Mutations in a nanobody designed against a DUF3455 domain-containing protein

The target is a DUF3455 domain-containing protein, or possibly one domain of it. Its site combines a methionine-rich helix with neighbouring strands and loops, one of them rich in proline.

Target sequence: MRQLTIVILGLCASVTLAGHHEAGEGEDHTSAAWQIKAYSTAAPDFIGNFATVIGSDGSVLREGSNGWVCQSANPRPVPETGWGSAHEAMAACHDGEGMKWMMGYMAGKAPVLERDTFMWMLHGDMGEDNTTAGVLNKEDAAPGQWIESGPHLMLMPKDPSSLAKYPTDFTTGAPYVMFANTPYAHLMIPVAGYYKYQPESAPK

Starting nanobody: EVQLVESGGGLVQAGGSLRLFCAASGFTLSKYFTAWLRQAPGKRREWVALISPLGLADYADSVKDRFTISRDNAKNTVSLQMNSLKPEDTAIYFCARYRGFTIDLWGQGTQVTVSS

In silico complex, binder last:
């Protein structure tokens, strides 16, 4: 019995890219790679894979081709270490006109839109008072009106009064109007997993 | 200590131009919505322009196409370029930082006077 065995010791080297100094540690949430993944996945792949991604510092992290823009929609200051998750970032993808809606909302003025616009938020958001814009904490919300949403689509209408006929009850699973009777009224369209963060509000 | 400091105000003739600056210290401007507001004599403070953390801008209708807000991240400043100035643009101009949906930091203001 003669068996010739040549043992070749393979060297597996970890490749560290230039400018990345945290080998073997957790993800860097300020990195372009993390932000592109977190924000672009706020929409279905057929949108998010081809959208422009804007980082929290206002830089273009990736140029897209489909006219959609993905970014953090959280109005709070960005943490020094970045958002803790895509959900905390309130990551959203909009069809370009949606930025005008967000900026009107933040400025406390009525948005001026040329058309209805849409936003995808497949990571949901950190929660809102369904009746009142600008409420950042659950304890400040009107009784029973706090909703921490999971995945959804939103319609921001050119004319908010066009939504007056739709219900405002977020507990039915059907589309409902958030901020009804304000300039910021928009249609919330729940999708699979909408009640992930607030299962007690699901229709039963 | 966090601060906003405005500069660049002054007297200018109608039809002229002026550029205002807002310098931030103690925090990074690009992480916040930043606004210019103004207060004319005897009037309430009104919103003029807004720049998002992502560099997108919006304007009050009265200044649209005449005023431009911009940010220099390297200098940690926001500026307001004001063209085609009118006497009704006369006001104290304030730089402000948003936290959430409310302003939590104001500059001291800079006077702009437009003579006819």
């Amino acid at each position: 019995m003669r068996q010739l065995t040549i043992v070749i010791l393979g060297l597996c080297a970890s490749v560290t890219l230039a400018g990345h100094h945290e080998a073997g540690e957790g993800e860097d949430h300020t990195s372009a790679a993390w932000q592109i993944k977190a924000y672009s996945t706020a929409a279905p792949d057929f949108i998010g894979n081809f959208a422009t991604v804007i980082g929290s510092d206002g830089s273009v992290l990736r140029e897209g081709s489909n006219g959609w823009v993905c970014q953090s929609a959280n109005p709070r200051p960005v943490p020094e270490t970045g958002w803790g998750s895509a959900h905390e970032a309130m990551a959203a993808c909009h069809d370009g006109e949606g930025m005008k809606w967000m900026m009107g909302y933040m400025a406390g003025k009525a948005p001026v839109l040329e058309r209805d616009t849409f936003m995808w938020m497949l990571h949901g958001d950190m929660g809102e008072d369904n009746t009142t814009a600008g409420v950042l904490n659950k304890e400040d919300a009107a009784p029973g009106q706090w909703i921490e949403s999971g995945p959804h689509l939103m319609l921001m209408p050119k004319d908010p009064s066009s939504l007056a006929k739709y219900p405002t009850d977020f507990t039915t699973g059907a589309p409902y109007v958030m901020f009804a009777n304000t300039p910021y009224a928009h249609l919330m369209i729940p999708v699979a997993g909408y009640y992930k963060y607030q299962p007690e509000s699901a229709p039963k | 200590e966090v601060q906003l400091v405005e500069s660049g105000g002054g007297l200018v003739q109608a039809g002229g131009s002026l550029r205002l600056f807002c310098a931030a210290s103690g925090f990074t401007l690009s992480k916040y919505f930043t606004a210019w507001l103004r207060q004319a004599p005897g009037k309430r403070r009104e919103w003029v322009a807004l720049i998002s953390p992502l560099g997108l801008a919006d304007y009050a209708d009265s200044v649209k196409d005449r005023f431009t807000i911009s940010r220099d991240n390297a200098k940690n400043t926001v500026s307001l370029q004001m063209n085609s100035l009118k006497p009704e643009d006369t006001a104290i101009y304030f730089c402000a930082r948003y936290r959430g949906f409310t302003i939590d930091l104001w500059g001291q203001g800079t006077q702009v006077t437009v003579s006819s």

Residues are numbered sequentially along each chain, not by an antibody scheme. Nothing here is measured: the structures and the effect of each mutation are computed predictions.

Initially, the binder's Phe33 (CDR1), Leu50 and Leu56 (CDR2), Phe101 (CDR3) and framework Trp47 rest against the target helix spanning Met99 to Ala107. Binder Asp58 forms a salt bridge with target Lys109, while binder Lys31, Tyr32 and Arg99 meet the loop around target Pro77. Each mutant is made from, and compared with, the best design so far.

Leu54Arg, in CDR2, scores below the starting design. The leucine lies against target Ile54, Ser56, Gly58 and Gln71, whereas the mutant cannot be placed reliably. A long, charged side chain probably suits this uncharged patch poorly.

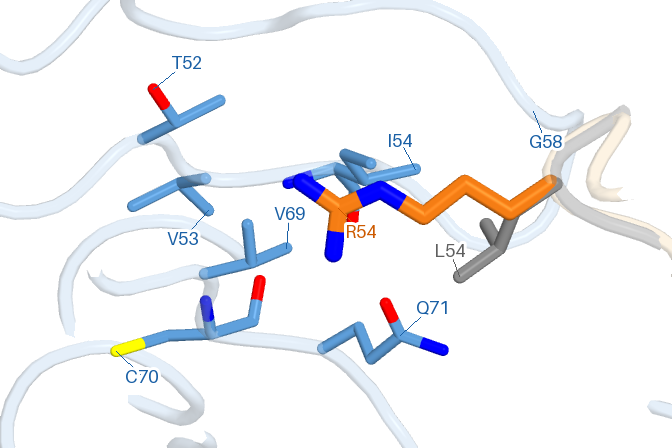
Leu54Arg laid onto the earlier pose near target Ile54, Gly58 and Gln71, with the old side chain gray, the new one orange and target residues blue. In every panel, a dashed line is a polar contact in that particular model; the text goes by what most predictions agree on, which may be fewer bonds.

Tyr32Phe+Phe33Val+Tyr98Leu is predicted to be severely damaging. Binder Tyr32 touches target Pro77, Phe33 touches target Met106, and Tyr98 in CDR3 only grazes the helix. The mutant gives up two rings and a hydroxyl and has no dependable pose, but the loss cannot be assigned to one mutation.

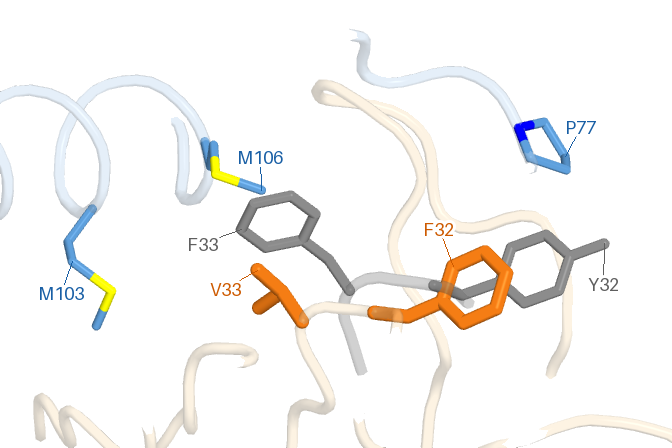
Phe33Val and Tyr32Phe with target Pro77, Met103 and Met106.

By the model, Leu54Phe+Leu56Ala+Gly100Ile is less likely to bind. It enlarges binder residue 54, shortens the side chain covering target Met99 and Met103, and adds bulk where CDR3 skims target Pro75 and Arg76. Any of these could explain the uncertain placement.

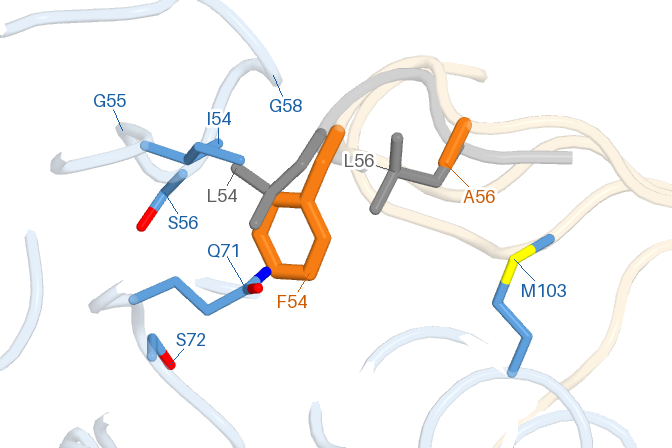
Leu54Phe and Leu56Ala with target Ile54, Gln71 and Met103.

Leu56Glu+Ala57Thr+Phe101Met scores above the starting design and becomes the best design so far. Binder Glu56 keeps target Met103 but leaves Met99, and binder Thr57, like the alanine, hardly reaches Met103. Binder Met101 retains target Pro75, Tyr105 and Met106 while exchanging Gly134 for Ala73.

The pose also shifts. Binder Tyr32 and Arg99 leave target Pro77, and binder Leu54 leaves target Gly58. Binder Tyr32 now meets target Asp57, and binder Lys31 gains a backbone hydrogen bond with target Ser59. The gain may come from this reseating, though the mutant does not separate its three mutations.

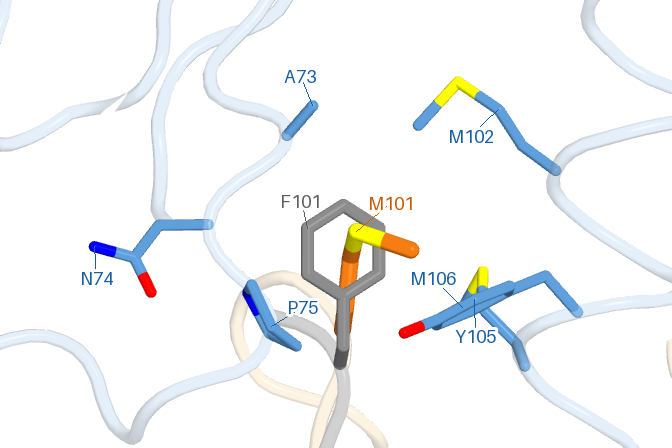
Phe101Met with target Ala73, Pro75, Tyr105 and Met106, the old binder laid onto the new pose.

Leu54Met+Thr57Val+Met101Phe scores far below the new best. Although all three replacements are hydrophobic, no credible complex emerges. Binder Thr57 contributes little contact, so suspicion falls on the reshaping of binder residue 54 against target Ile54 and of residue 101 between target Pro75 and the helix.

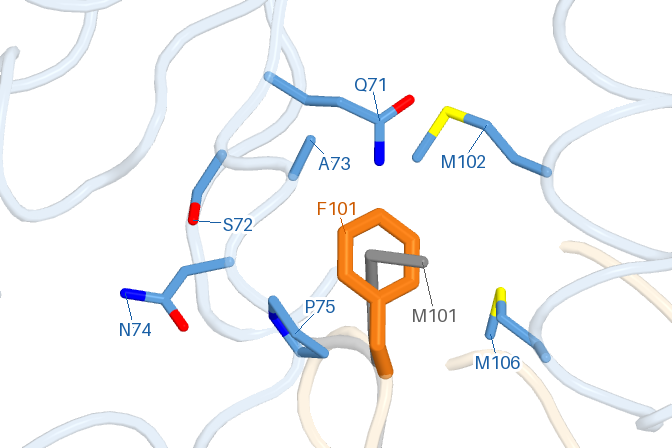
Met101Phe laid onto the earlier pose near target Ala73, Pro75 and Met106.

The model finds Ser52Lys+Arg99Trp+Met101Tyr much less likely to bind. Binder Ser52, in CDR2, sits against target Met103, binder Arg99 against target Asp57 and Val78, and binder Met101 beside the helix. Each becomes bulkier, so crowding is a plausible reason that the pose is lost.

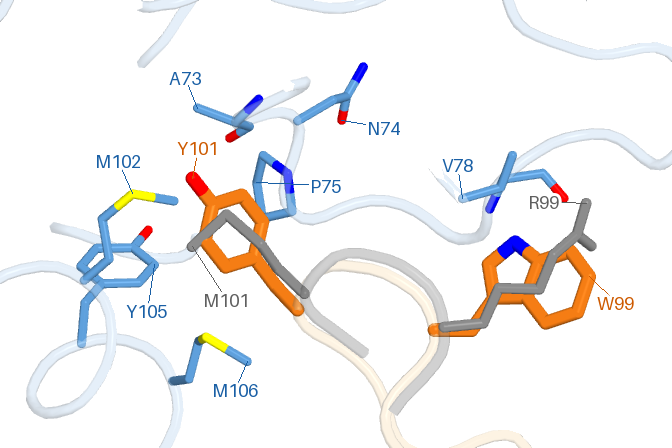
Met101Tyr and Arg99Trp laid onto the earlier pose near target Pro75, Val78 and Tyr105.

Leu50Ala+Leu54Phe+Met101Thr is predicted to be highly damaging, and its placement is unreliable. It shortens the binder side chains that reach target Met103 and Met106 while putting a ring beside target Ile54. Reduced hydrophobic cover of the helix may be part of the cost.

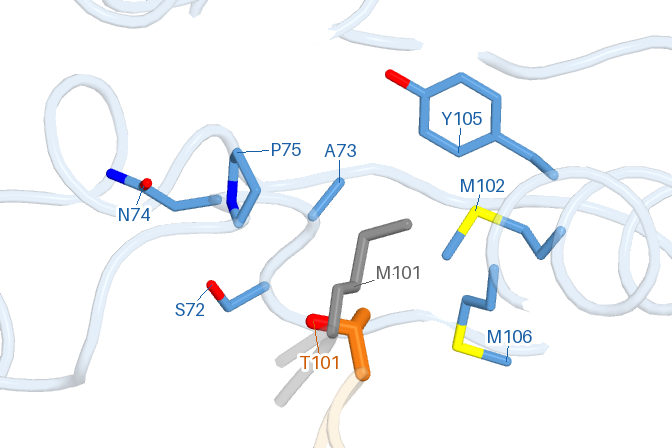
Met101Thr with target Ala73, Pro75, Tyr105 and Met106.

Phe33Ala+Leu50Met+Gly100Arg also scores far lower. In the best design so far, binder Phe33 spans target Met99, Met103 and Met106, Leu50 adjoins target Met103, and the Gly100 backbone hydrogen-bonds to that of target Ser56. Removing the ring or burdening the glycine with a large side chain could each leave the binder without a settled pose.

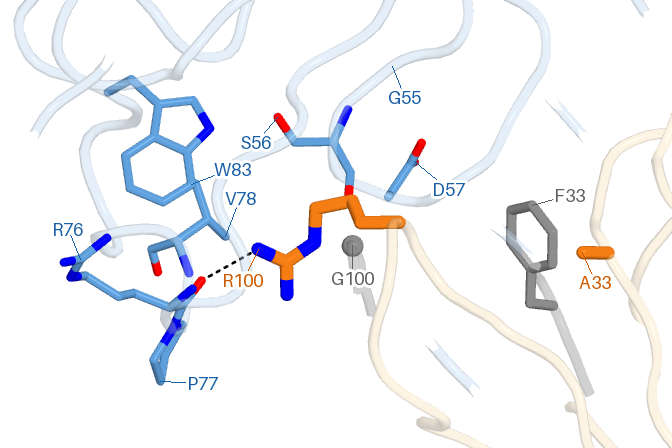
Gly100Arg and Phe33Ala with target Ser56, Asp57 and Val78.

Leu50Asp alone makes binding far less likely, by the model. The leucine's contact with target Met103 gives way to an unresolved pose. A short carboxylate beside methionine would shed water without finding a polar partner, which suggests that this position needs a nonpolar side chain.

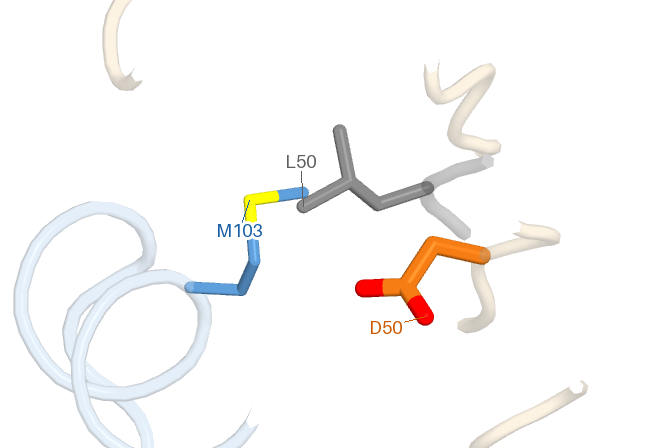
Leu50Asp with target Met103.

Met101Phe on its own scores below the best design so far. The phenylalanine keeps target Ala73, Pro75, Tyr105 and Met106 and even adds Met102, so lost contacts do not explain the result. Flexible methionine may fit more comfortably than a rigid ring. This reversal supports a share for Phe101Met in the earlier gain.

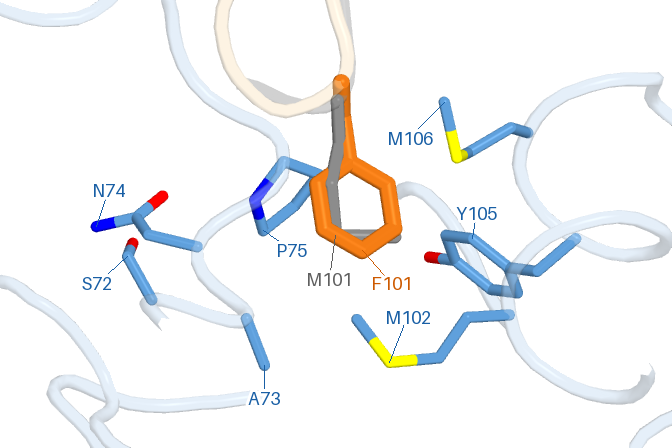
Met101Phe with target Pro75, Met102, Tyr105 and Met106.

For Lys31Arg+Asp58His+Gly100Leu, the predicted damage is large. The mutant removes the acid paired with target Lys109 and alters both binder residues whose backbones bond to target Ser59 and Ser56. No clear pose remains. Glycine's small size may matter for close backbone approach, but its role is not isolated.

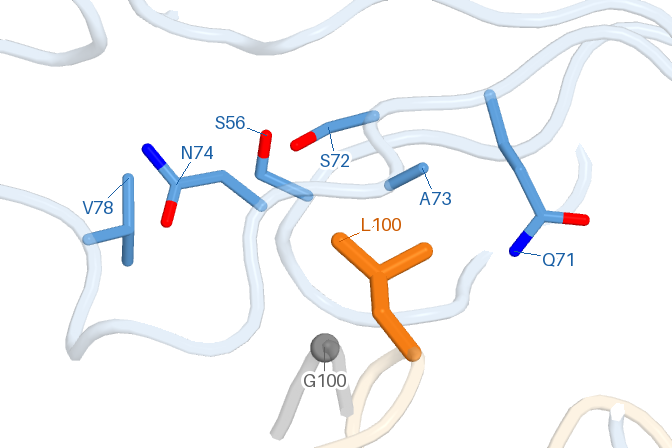
Gly100Leu with target Ser56, Gln71 and Val78.

Phe33Asn scores far below the best design so far and yields no trustworthy complex. A small polar amide replaces the ring lying across target Met99, Met103 and Met106. Aromatic faces pair well with methionine sulfur, and that interaction is probably missed.

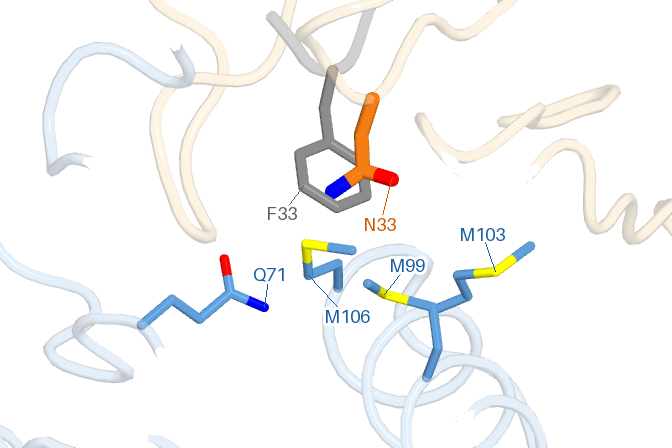
Phe33Asn with target Met99, Met103 and Met106.

Leu54Ile is predicted to be damaging. The binder's leucine contacts target Ile54, whereas its isoleucine contacts target Met99 instead. The two side chains are isomers, so the position appears to select for shape as well as hydrophobicity.

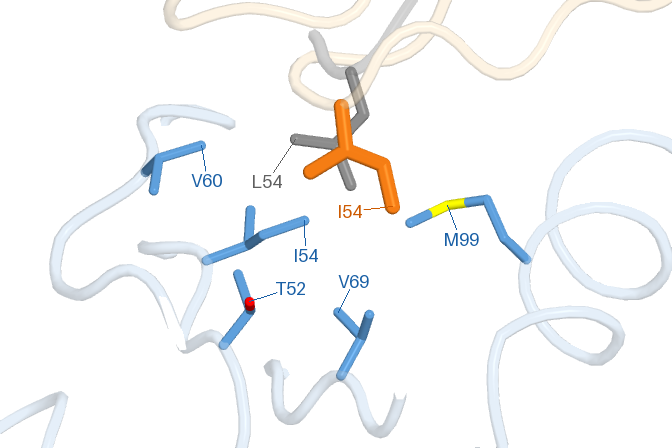
Leu54Ile with target Ile54, Val69 and Met99.

With Phe33Trp+Leu50Lys+Pro53Arg, the model considers binding much less likely. The mutant enlarges the ring on the target's methionines, brings a charge to target Met103, and replaces a rigid CDR2 proline that lightly brushes target Gly58. It has no convincing pose. The lysine is suspect given Leu50Asp, so tryptophan cannot be judged separately.

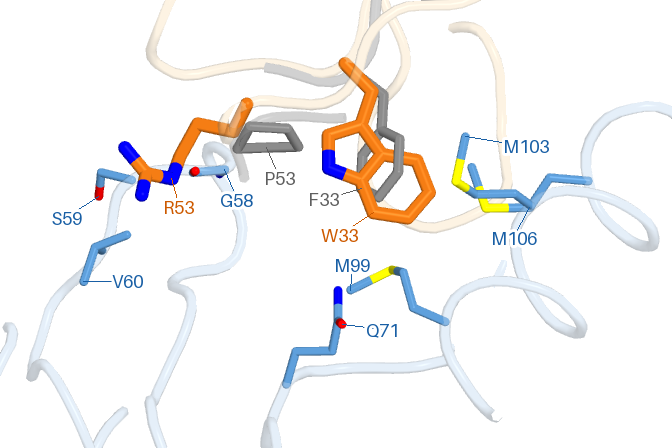
Phe33Trp and Pro53Arg with target Gly58, Met99, Met103 and Met106.

Lys31Thr scores far above the best design so far and is carried forward. Threonine keeps both the side-by-side contact and the backbone hydrogen bond with target Ser59, and binder Met101 additionally reaches target Asn74. Such small differences do not account for so large a gain. A compact side chain may steady CDR1, but that is conjecture.

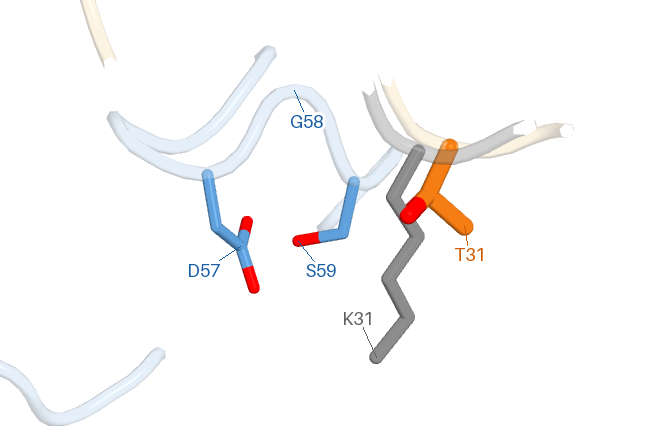
Lys31Thr with target Asp57, Gly58 and Ser59.

Tyr32Arg is predicted to be advantageous and is also kept. Tyrosine simply rests on target Asp57, whereas arginine adds a salt bridge to its side chain and a hydrogen bond to its backbone. Matching this acidic residue apparently outweighs the accompanying loss of binder Thr31's contacts with target Ser59.

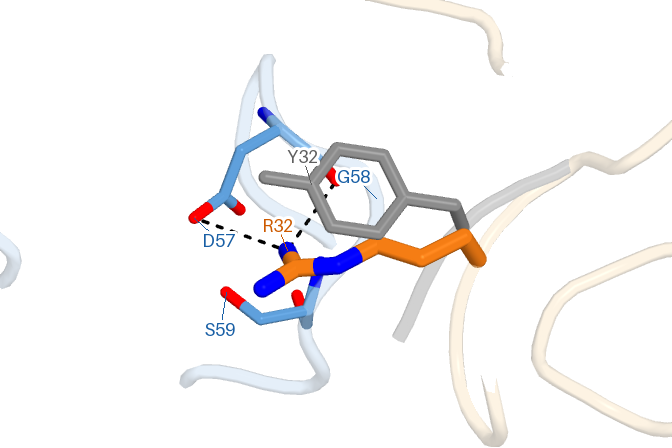
Tyr32Arg with target Asp57, Gly58 and Ser59.

Phe33Ile scores far below this improved design. The phenylalanine here covers target Met99 and Met106, and the mutant cannot be positioned with confidence. Since both polar asparagine and nonpolar isoleucine fare badly, the ring's breadth and flatness seem to matter beyond hydrophobicity.

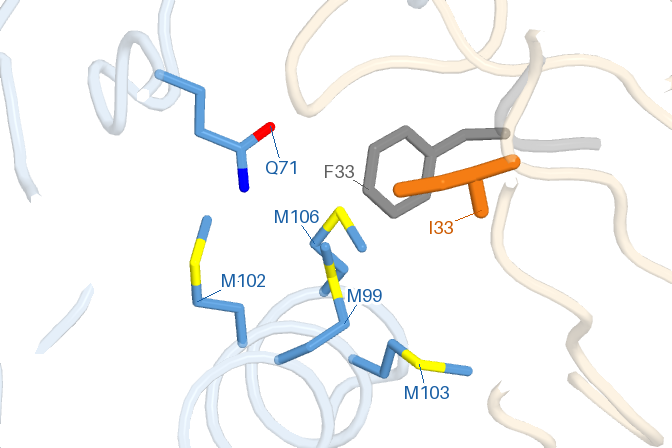
Phe33Ile with target Met99, Met103 and Met106.

Asp58Thr is predicted to be tolerated, scoring about level, and is not carried forward. The salt bridge with target Lys109 disappears, while binder Thr58 and Phe33 both gain contact with target Met103. Either the new packing compensates or the ion pair contributes little.

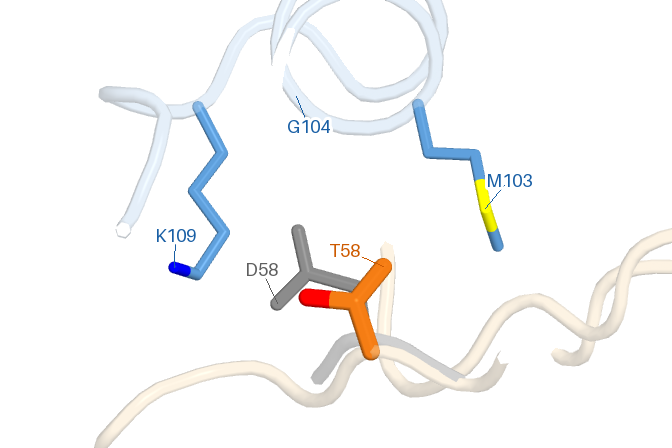
Asp58Thr with target Met103, Gly104 and Lys109.

The best design overall is Lys31Thr+Tyr32Arg+Leu56Glu+Ala57Thr+Phe101Met. It scores far above the start, and its interface is predicted with confidence.

Final nanobody: EVQLVESGGGLVQAGGSLRLFCAASGFTLSTRFTAWLRQAPGKRREWVALISPLGETDYADSVKDRFTISRDNAKNTVSLQMNSLKPEDTAIYFCARYRGMTIDLWGQGTQVTVSS

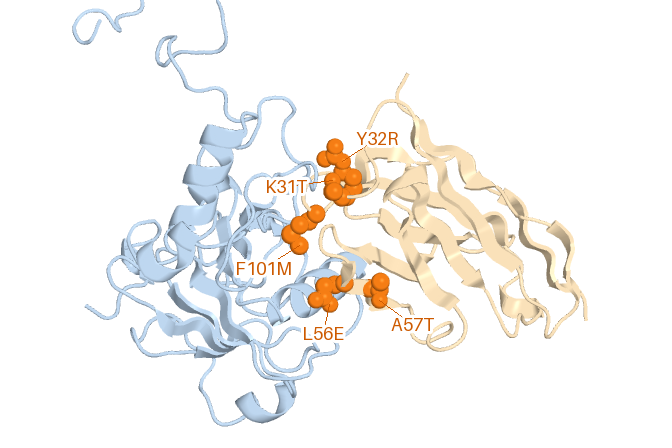
The final complex, with the target pale blue, the binder pale orange and side chains that differ from the start as orange spheres.

The predictions favor a binder that covers this target's methionine-rich helix with well-fitted nonpolar side chains. These are phenylalanine at binder position 33 against target Met99 and Met106, leucine at 50 against target Met103, and methionine at 101 between the helix and target Ala73 to Pro75. Leucine at 54 is preferred beside target Ile54 and Val69.

Along the neighbouring target loop, they favor threonine over lysine at binder position 31 and arginine at 32 to pair with target Asp57. Binder Gly100, whose backbone bonds to target Ser56, seems worth keeping, although it is only ever changed alongside other residues. Binder Glu56 and Thr57 are likewise untested singly, while position 58 accepts either aspartate or threonine. The predictions argue against losing the ring at 33, placing charge at 50 or 54, and assuming that one hydrophobic side chain can stand in for another at 54 or 101.